The target is a HEPN domain-containing protein: MKDPKLELAEYRLQRAFETMEEAVALIRGNKSRGAINRLYYSVFYATRALLATKGLDYAKHSGVITFFQKEFIKTRLISVESGKTLVKAFKLRSEGDYQDFKEFNEEEVLQLHQECRKFLDEVSIYLSSLS

The starting nanobody, numbered sequentially rather than by an antibody scheme: QVQLVESGGGLVQAGGSLRLSCAASGSIFIPNLMGWYRQAPGKQRDFLAVISTEGGTKYADSVKGRFTISRDNAKNTAYLQMNSLKVEDTAVYYCAAEYYVGGFRRYWGQGTQVTVSS

Structure prediction before any mutation:
Amino acid sequence: MKDPKLELAEYRLQRAFETMEEAVALIRGNKSRGAINRLYYSVFYATRALLATKGLDYAKHSGVITFFQKEFIKTRLISVESGKTLVKAFKLRSEGDYQDFKEFNEEEVLQLHQECRKFLDEVSIYLSSLS
Amino acid sequence: QVQLVESGGGLVQAGGSLRLSCAASGSIFIPNLMGWYRQAPGKQRDFLAVISTEGGTKYADSVKGRFTISRDNAKNTAYLQMNSLKVEDTAVYYCAAEYYVGGFRRYWGQGTQVTVSS
Repeated sequence: MKDPKLELAEYRLQRAFETMEEAVALIRGNKSRGAINRLYYSVFYATRALLATKGLDYAKHSGVITFFQKEFIKTRLISVESGKTLVKAFKLRSEGDYQDFKEFNEEEVLQLHQECRKFLDEVSIYLSSLS
Repeated sequence: QVQLVESGGGLVQAGGSLRLSCAASGSIFIPNLMGWYRQAPGKQRDFLAVISTEGGTKYADSVKGRFTISRDNAKNTAYLQMNSLKVEDTAVYYCAAEYYVGGFRRYWGQGTQVTVSS
């Protein structure tokens, strides 16, 4: 019988990659605010996949970020660079949600995309090694 | 329907080298991850190495420094270069591929025997 924690992690990883595909579609359509939103949620779901491996789940974004830092970054299971990516993506998504005239230039969106893809890549490698 | 075909196994003396190959076919997608595992008689299957589409890798401690995983995305093929082989490396070696678009799916090859003699 497959480990339920790993099963949930794999499902959340699937959602992360599906959300990244949504972000790519929005980037191609020059929908920068939407793209930033989807980039954040892609790494957010991947982060929740990691937390699932430890049986952790938090309702608030701040709880997800805090415990990701404590359980995976401080312990060096996941790179500091990916820790920075999650925080950056959260900040940019928050700016897009709450600042009425916030605009995101193309370079900023493409840079975040590259960083979020690297994040998803690292999470997928980590989860695969637990099999 | 995804199929994985391993090749390159065989008999080798301790200290020698082998290169395993694994070709994936049957999907329009490139596998998100390709990896290698092994299983000795009476033991559980062990993780050895994994590589992403972008070249990120992870190795089990038992093979780090001796084994190198690589992939050719154009051929949907992964390779495992095994150097400094030891008798304890004797096992059936399995390739795996993971796909995430349209659902999480993992596929396994049939396995290829590697036998290391002293």

The structures and binding effects described here, however plausible, are computed predictions, not measurements.

The first mutant is V50Y+G56Y, in CDR2, where V50 rests on target I125 and G56 only grazes target D121 and I125. With both substitutions, the nanobody is predicted to bind about equally well. Y50 lies against target I125 and S128, and Y56 against D121, E122 and I125. The added contact brings no evident benefit, so the starting design remains the parent.

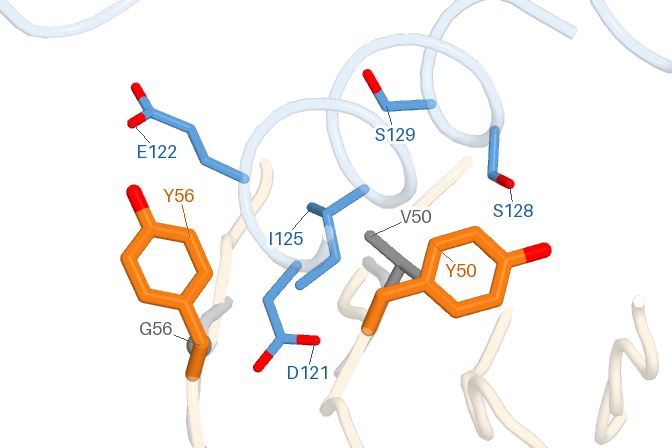
V50Y+G56Y beside target D121, E122, I125, S128 and S129, with old side chains gray, new ones orange and target residues blue. Here and below, any dashes link polar atoms that lie close in one sampled model; some don't hold up in repeat predictions, and the text doesn't count them.

G102H+R106H alters CDR3. G102 skims target E18, while R106 sits near the like charge of target K2, forms a salt bridge with E10 and hydrogen-bonds to S131. The predicted change in binding is a decrease. Neither histidine keeps a steady contact, and binder Y37 and E98 lose their hydrogen bonds to target S128. Removing the arginine is the likelier cause, though the pair does not isolate it.

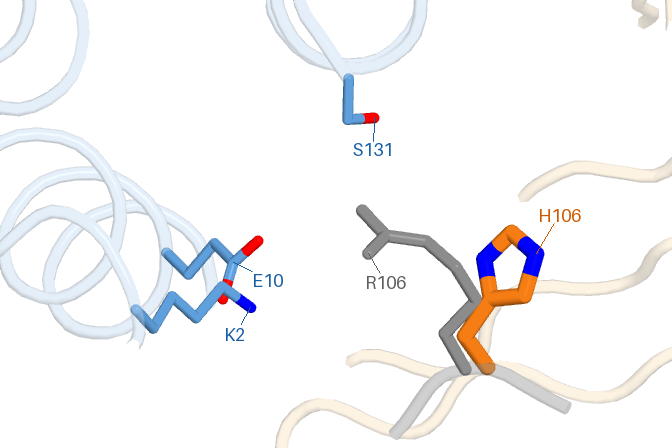
R106H with target K2, E10 and S131.

S52P+E54G replaces two polar CDR2 residues. S52 hydrogen-bonds to target D121 and touches I125, and E54 makes a salt bridge with target R117. Affinity is estimated to be higher than the parent's, and this mutant becomes the parent. P52 sits against target D121 and I125, and the G54 backbone now supplies the hydrogen bond to D121. Proline's rigidity and glycine's freedom may together settle the loop onto the helix, outweighing the lost salt bridge, but neither can take the credit alone.

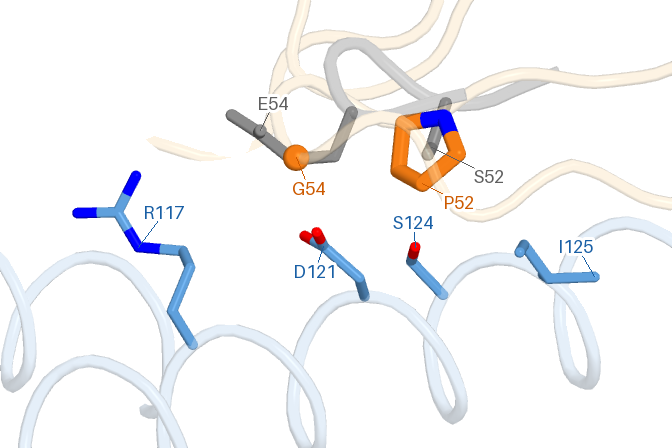
S52P+E54G with target R117, D121, S124 and I125.

F104H changes a CDR3 ring that leans on target E10. The mutant is modelled as a better binder than the parent and is carried forward, so the parent is now S52P+E54G+F104H. Histidine keeps the packing and adds a hydrogen bond to E10, and a polar ring plausibly suits a carboxylate better than a phenyl does. Binder L33 also regains contact with target S124 and I125, and binder E98 bonds to target S128.

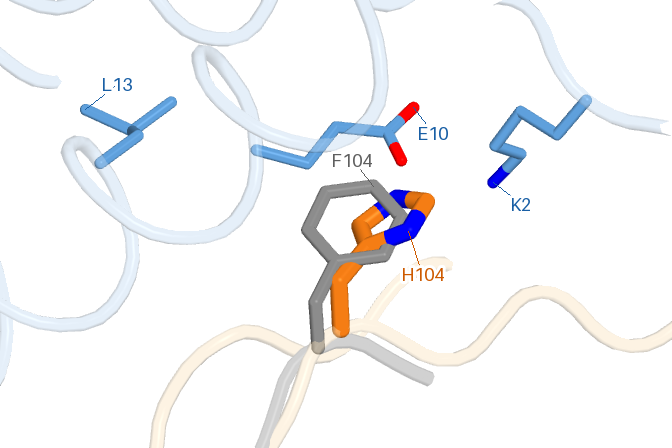
F104H with target K2, E10 and L13.

K58T shortens a CDR2 side chain that lies against target I125. If this substitution is made, binding is expected to stay about the same, and the parent is kept. Threonine hardly reaches I125, which suggests that the lysine's contact contributes little.

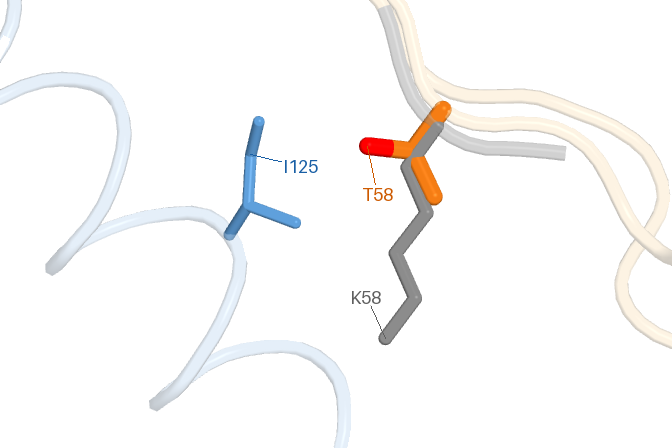
K58T with target I125.

V101H replaces a CDR3 valine nestled against target F17, E18 and E21. The computed effect on binding is essentially nil, and valine stays. H101 hydrogen-bonds to E21, but the valine's packing goes, as does the backbone bond from binder G102 to target E18, while binder G103 gains one to target Q14. It looks like an even trade.

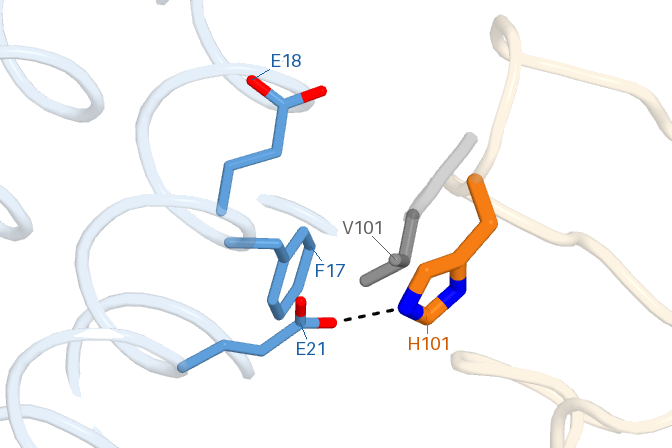
V101H with target F17, E18 and E21.

E98D takes one methylene out of the CDR3 glutamate that hydrogen-bonds to target S128. The estimated affinity falls below the parent's. Aspartate has no lasting contact with the target. Since the charge is unchanged, reach is probably what matters here.

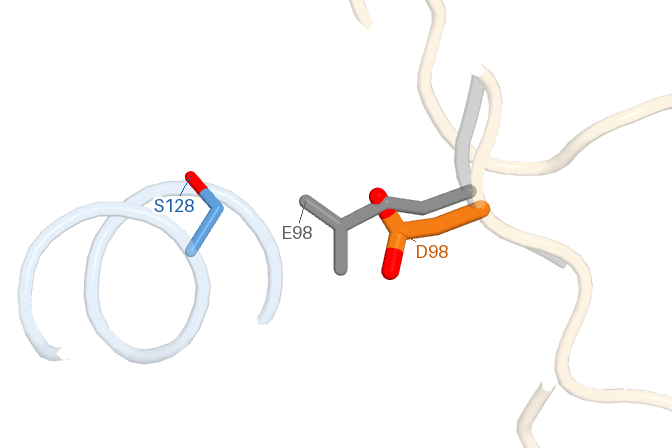
E98D with target S128.

L33S puts a small polar residue in CDR1, where leucine covers target S124 and I125. This is predicted to be a far worse binder than the parent. Serine makes no stable contact, and the other contacts hold, so the loss seems to come from the leucine's own packing against the helix.

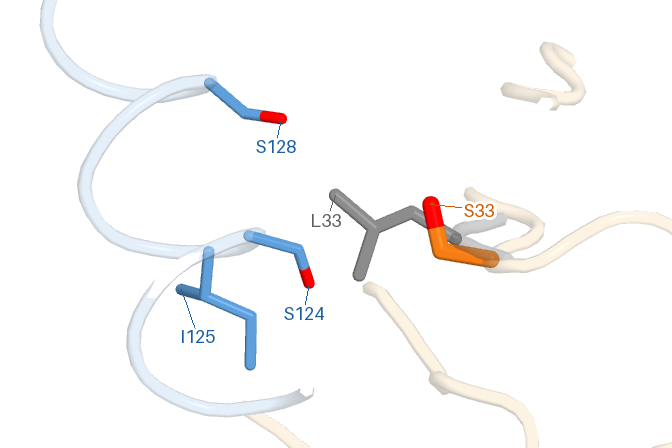
L33S with target S124, I125 and S128.

L33K swaps the same leucine, on target S124 and I125, for a long, charged side chain. With lysine there, the nanobody is expected to bind far more weakly. K33 touches target S124 and hydrogen-bonds to its backbone and to S128, but no longer meets I125. Binder E98 and R106 also lose their bonds to target S128 and S131. Taken with the serine result, this suggests that position 33 needs hydrophobic bulk, for which new hydrogen bonds are a poor replacement.

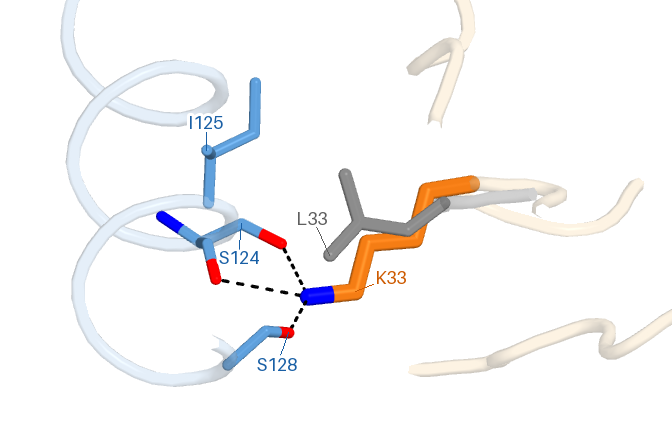
L33K with target S124, I125 and S128.

T53R+R106G changes a CDR2 threonine that brushes target D121 and the CDR3 arginine bonded to target S131. The predicted change in binding is a large decrease. The mutant cannot be placed reliably on the target, so its contacts offer no explanation. An arginine at 53 might be repelled by target R117, and losing R106 might add to the cost, but both ideas are conjecture.

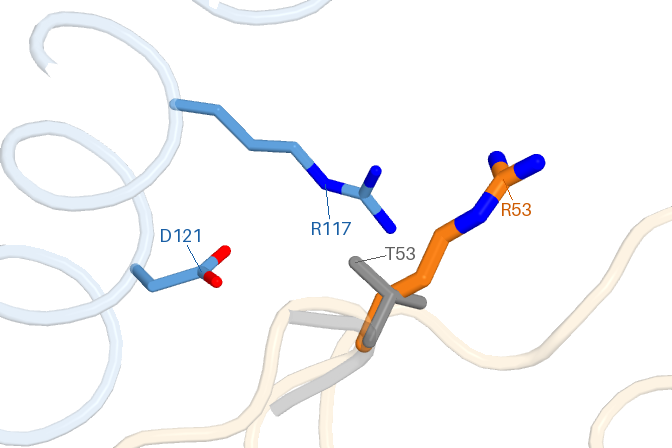
T53R, overlaid on the parent's pose, with target R117 and D121.

P52N+G56I replaces the proline resting on target D121 and I125, along with a glycine at the fringe of I125. Affinity is estimated to be far below the parent's. Both new side chains touch I125, but binder V50 loses its contact there, and the bond from the binder's G54 backbone to D121 disappears. CDR2 probably sits differently, and new framework contacts with target S128 and S129 do not appear to compensate.

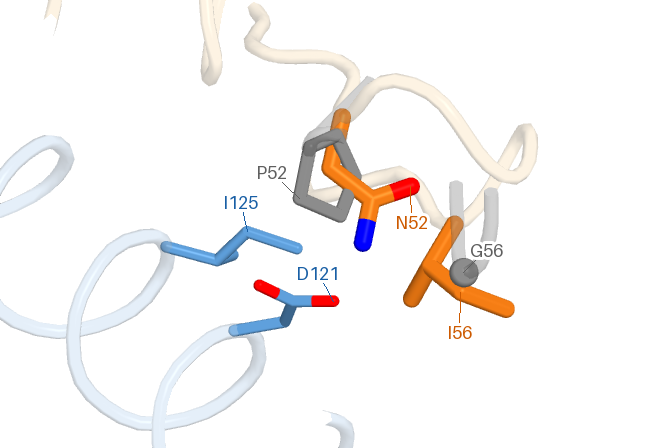
P52N+G56I with target D121 and I125.

V50L+P52H enlarges two binder residues, the valine on target I125 and the proline on D121 and I125. The mutant is modelled as a much poorer binder than the parent. H52 keeps both contacts and hydrogen-bonds to D121, yet the binder's G54 backbone bond is again lost, and L50 only skims target I125 and S128. The extra bulk may keep the loop from lying close to the helix.

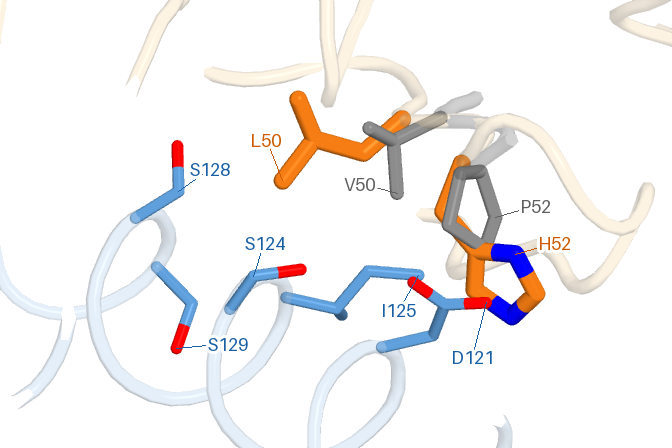
V50L+P52H with target D121, S124, I125, S128 and S129.

V101K+H104K puts lysines opposite acidic residues, where V101 touches target F17, E18 and E21 and H104 bonds to target E10. If both are introduced, binding is predicted to weaken. K101 forms a salt bridge with E21, but K104 finds no steady partner, and binder N32 and G102 let go of target F17 and E18, respectively. Complementary charge alone apparently cannot replace the fit of the original pair.

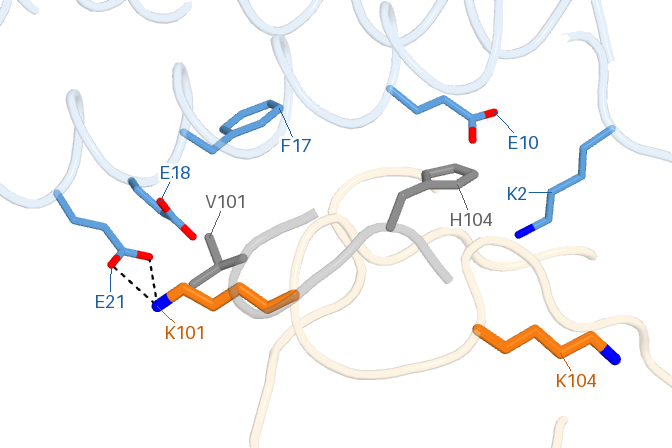
V101K+H104K with target K2, E10, F17, E18 and E21.

P52T+G54E exchanges the proline on target D121 and I125 and the glycine whose backbone bonds to D121. The computed result is a large drop in binding. T52 touches both residues and hydrogen-bonds to D121, while E54 meets target R117 without a salt bridge, and binder L33 slips off target I125. This nearly restores the starting chemistry of the loop, and it supports the idea that the shape given by proline and glycine matters more than polar side chains.

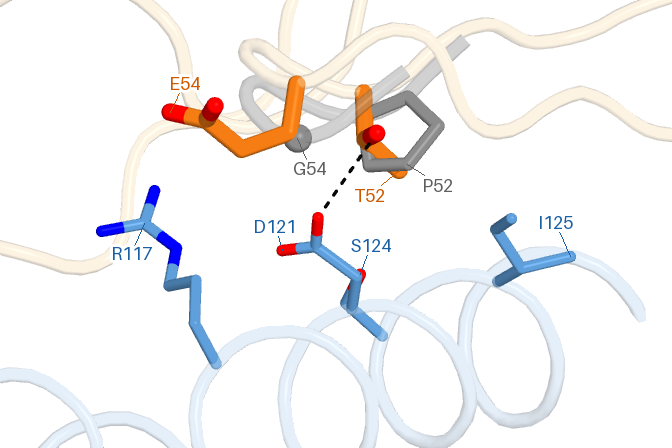
P52T+G54E with target R117, D121, S124 and I125.

G54W+G102Y places aromatic rings on two binder glycines, whose backbones hydrogen-bond to target D121 and E18, respectively. The estimated affinity is lower than the parent's. W54 keeps its backbone bond and spreads over target H113, Q114 and R117. Y102, however, only grazes target Q14 and E18, and binder V101 comes away from target F17 and E21. The contacts point to CDR3 as the source of the loss, although the tryptophan is not tested alone.

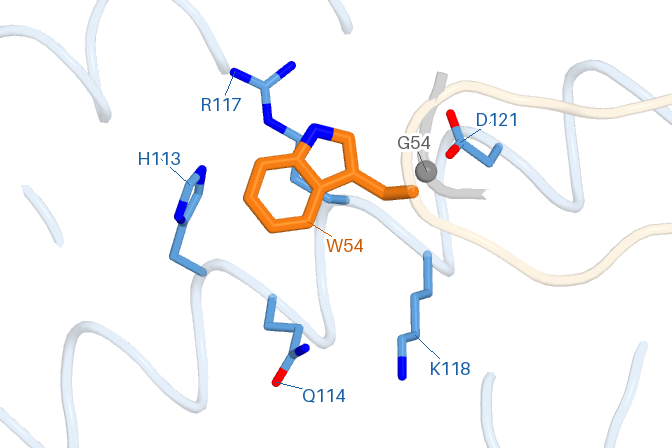
G54W with target H113, Q114, R117, K118 and D121.

N32L+T53E changes a CDR1 asparagine lying on target F17 and the CDR2 threonine that just reaches target D121. The prediction is a much weaker binder than the parent. L32 still touches F17, and E53 gains a salt bridge with target R117, so the contacts do not explain the result.

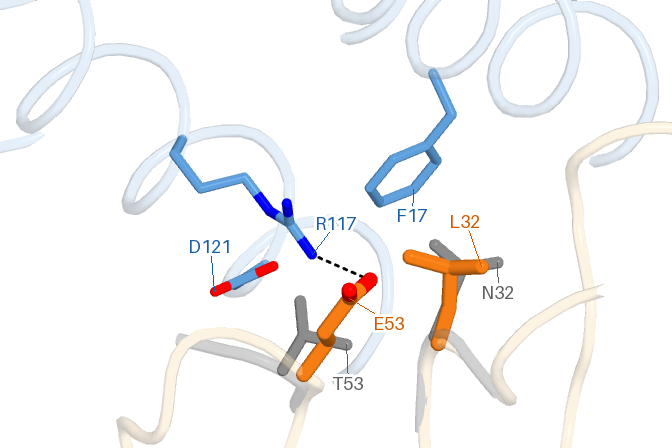
N32L+T53E with target F17, R117 and D121.

G55V+R106N replaces a CDR2 glycine in glancing contact with target D121 and the arginine that bonds to target S131. With these substitutions, the nanobody is expected to bind less well. V55 reaches target K118, but N106 holds no steady contact, and binder E98 loses target S128 and ends up near the like charge of target E10. The mutant containing R106H loses that same E98 bond, so the arginine may help to position the glutamate.

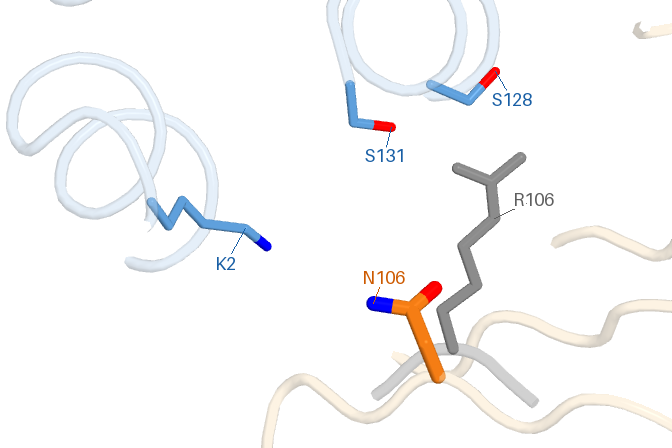
R106N with target K2, S128 and S131.

The best design overall is S52P+E54G+F104H, which has a confidently modelled interface and is predicted to bind far better than the starting nanobody.

Its sequence is: QVQLVESGGGLVQAGGSLRLSCAASGSIFIPNLMGWYRQAPGKQRDFLAVIPTGGGTKYADSVKGRFTISRDNAKNTAYLQMNSLKVEDTAVYYCAAEYYVGGHRRYWGQGTQVTVSS

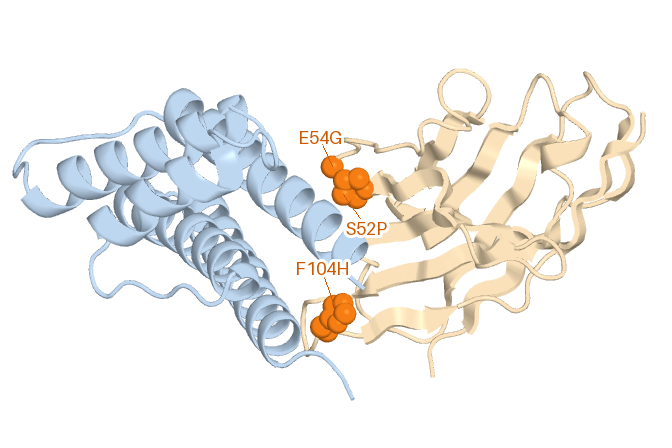
The whole final complex, with the target pale blue, the binder pale orange and the side chains that differ from the start as orange spheres.

On the target helix carrying D121, S124 and I125, the predictions favor close, largely hydrophobic packing. Binder L33 is the clearest case, since both serine and lysine there are heavily penalized. Alongside V50, the favored CDR2 combines P52 with G54 and offers a backbone hydrogen bond to target D121. Farther along, the binder seems to need the full reach of E98 for target S128, and probably R106 for target S131, although that arginine is only ever changed together with another residue.

Along the target's helical stretch from E10 to E21, the predictions favor a polar ring, histidine, at binder position 104. Binder N32, Y100 and V101 gather around target F17, with Y100 untested, and the binder's G102 backbone bonds to target E18. There is room for threonine at binder position 58 or histidine at 101, without predicted gain. The changes to avoid are making L33 polar, shortening E98, removing R106 and disturbing the P52 and G54 loop. Extra salt bridges to target E21 or R117 are no guarantee of better predicted binding, which appears to depend more on preserving the fit of the loops.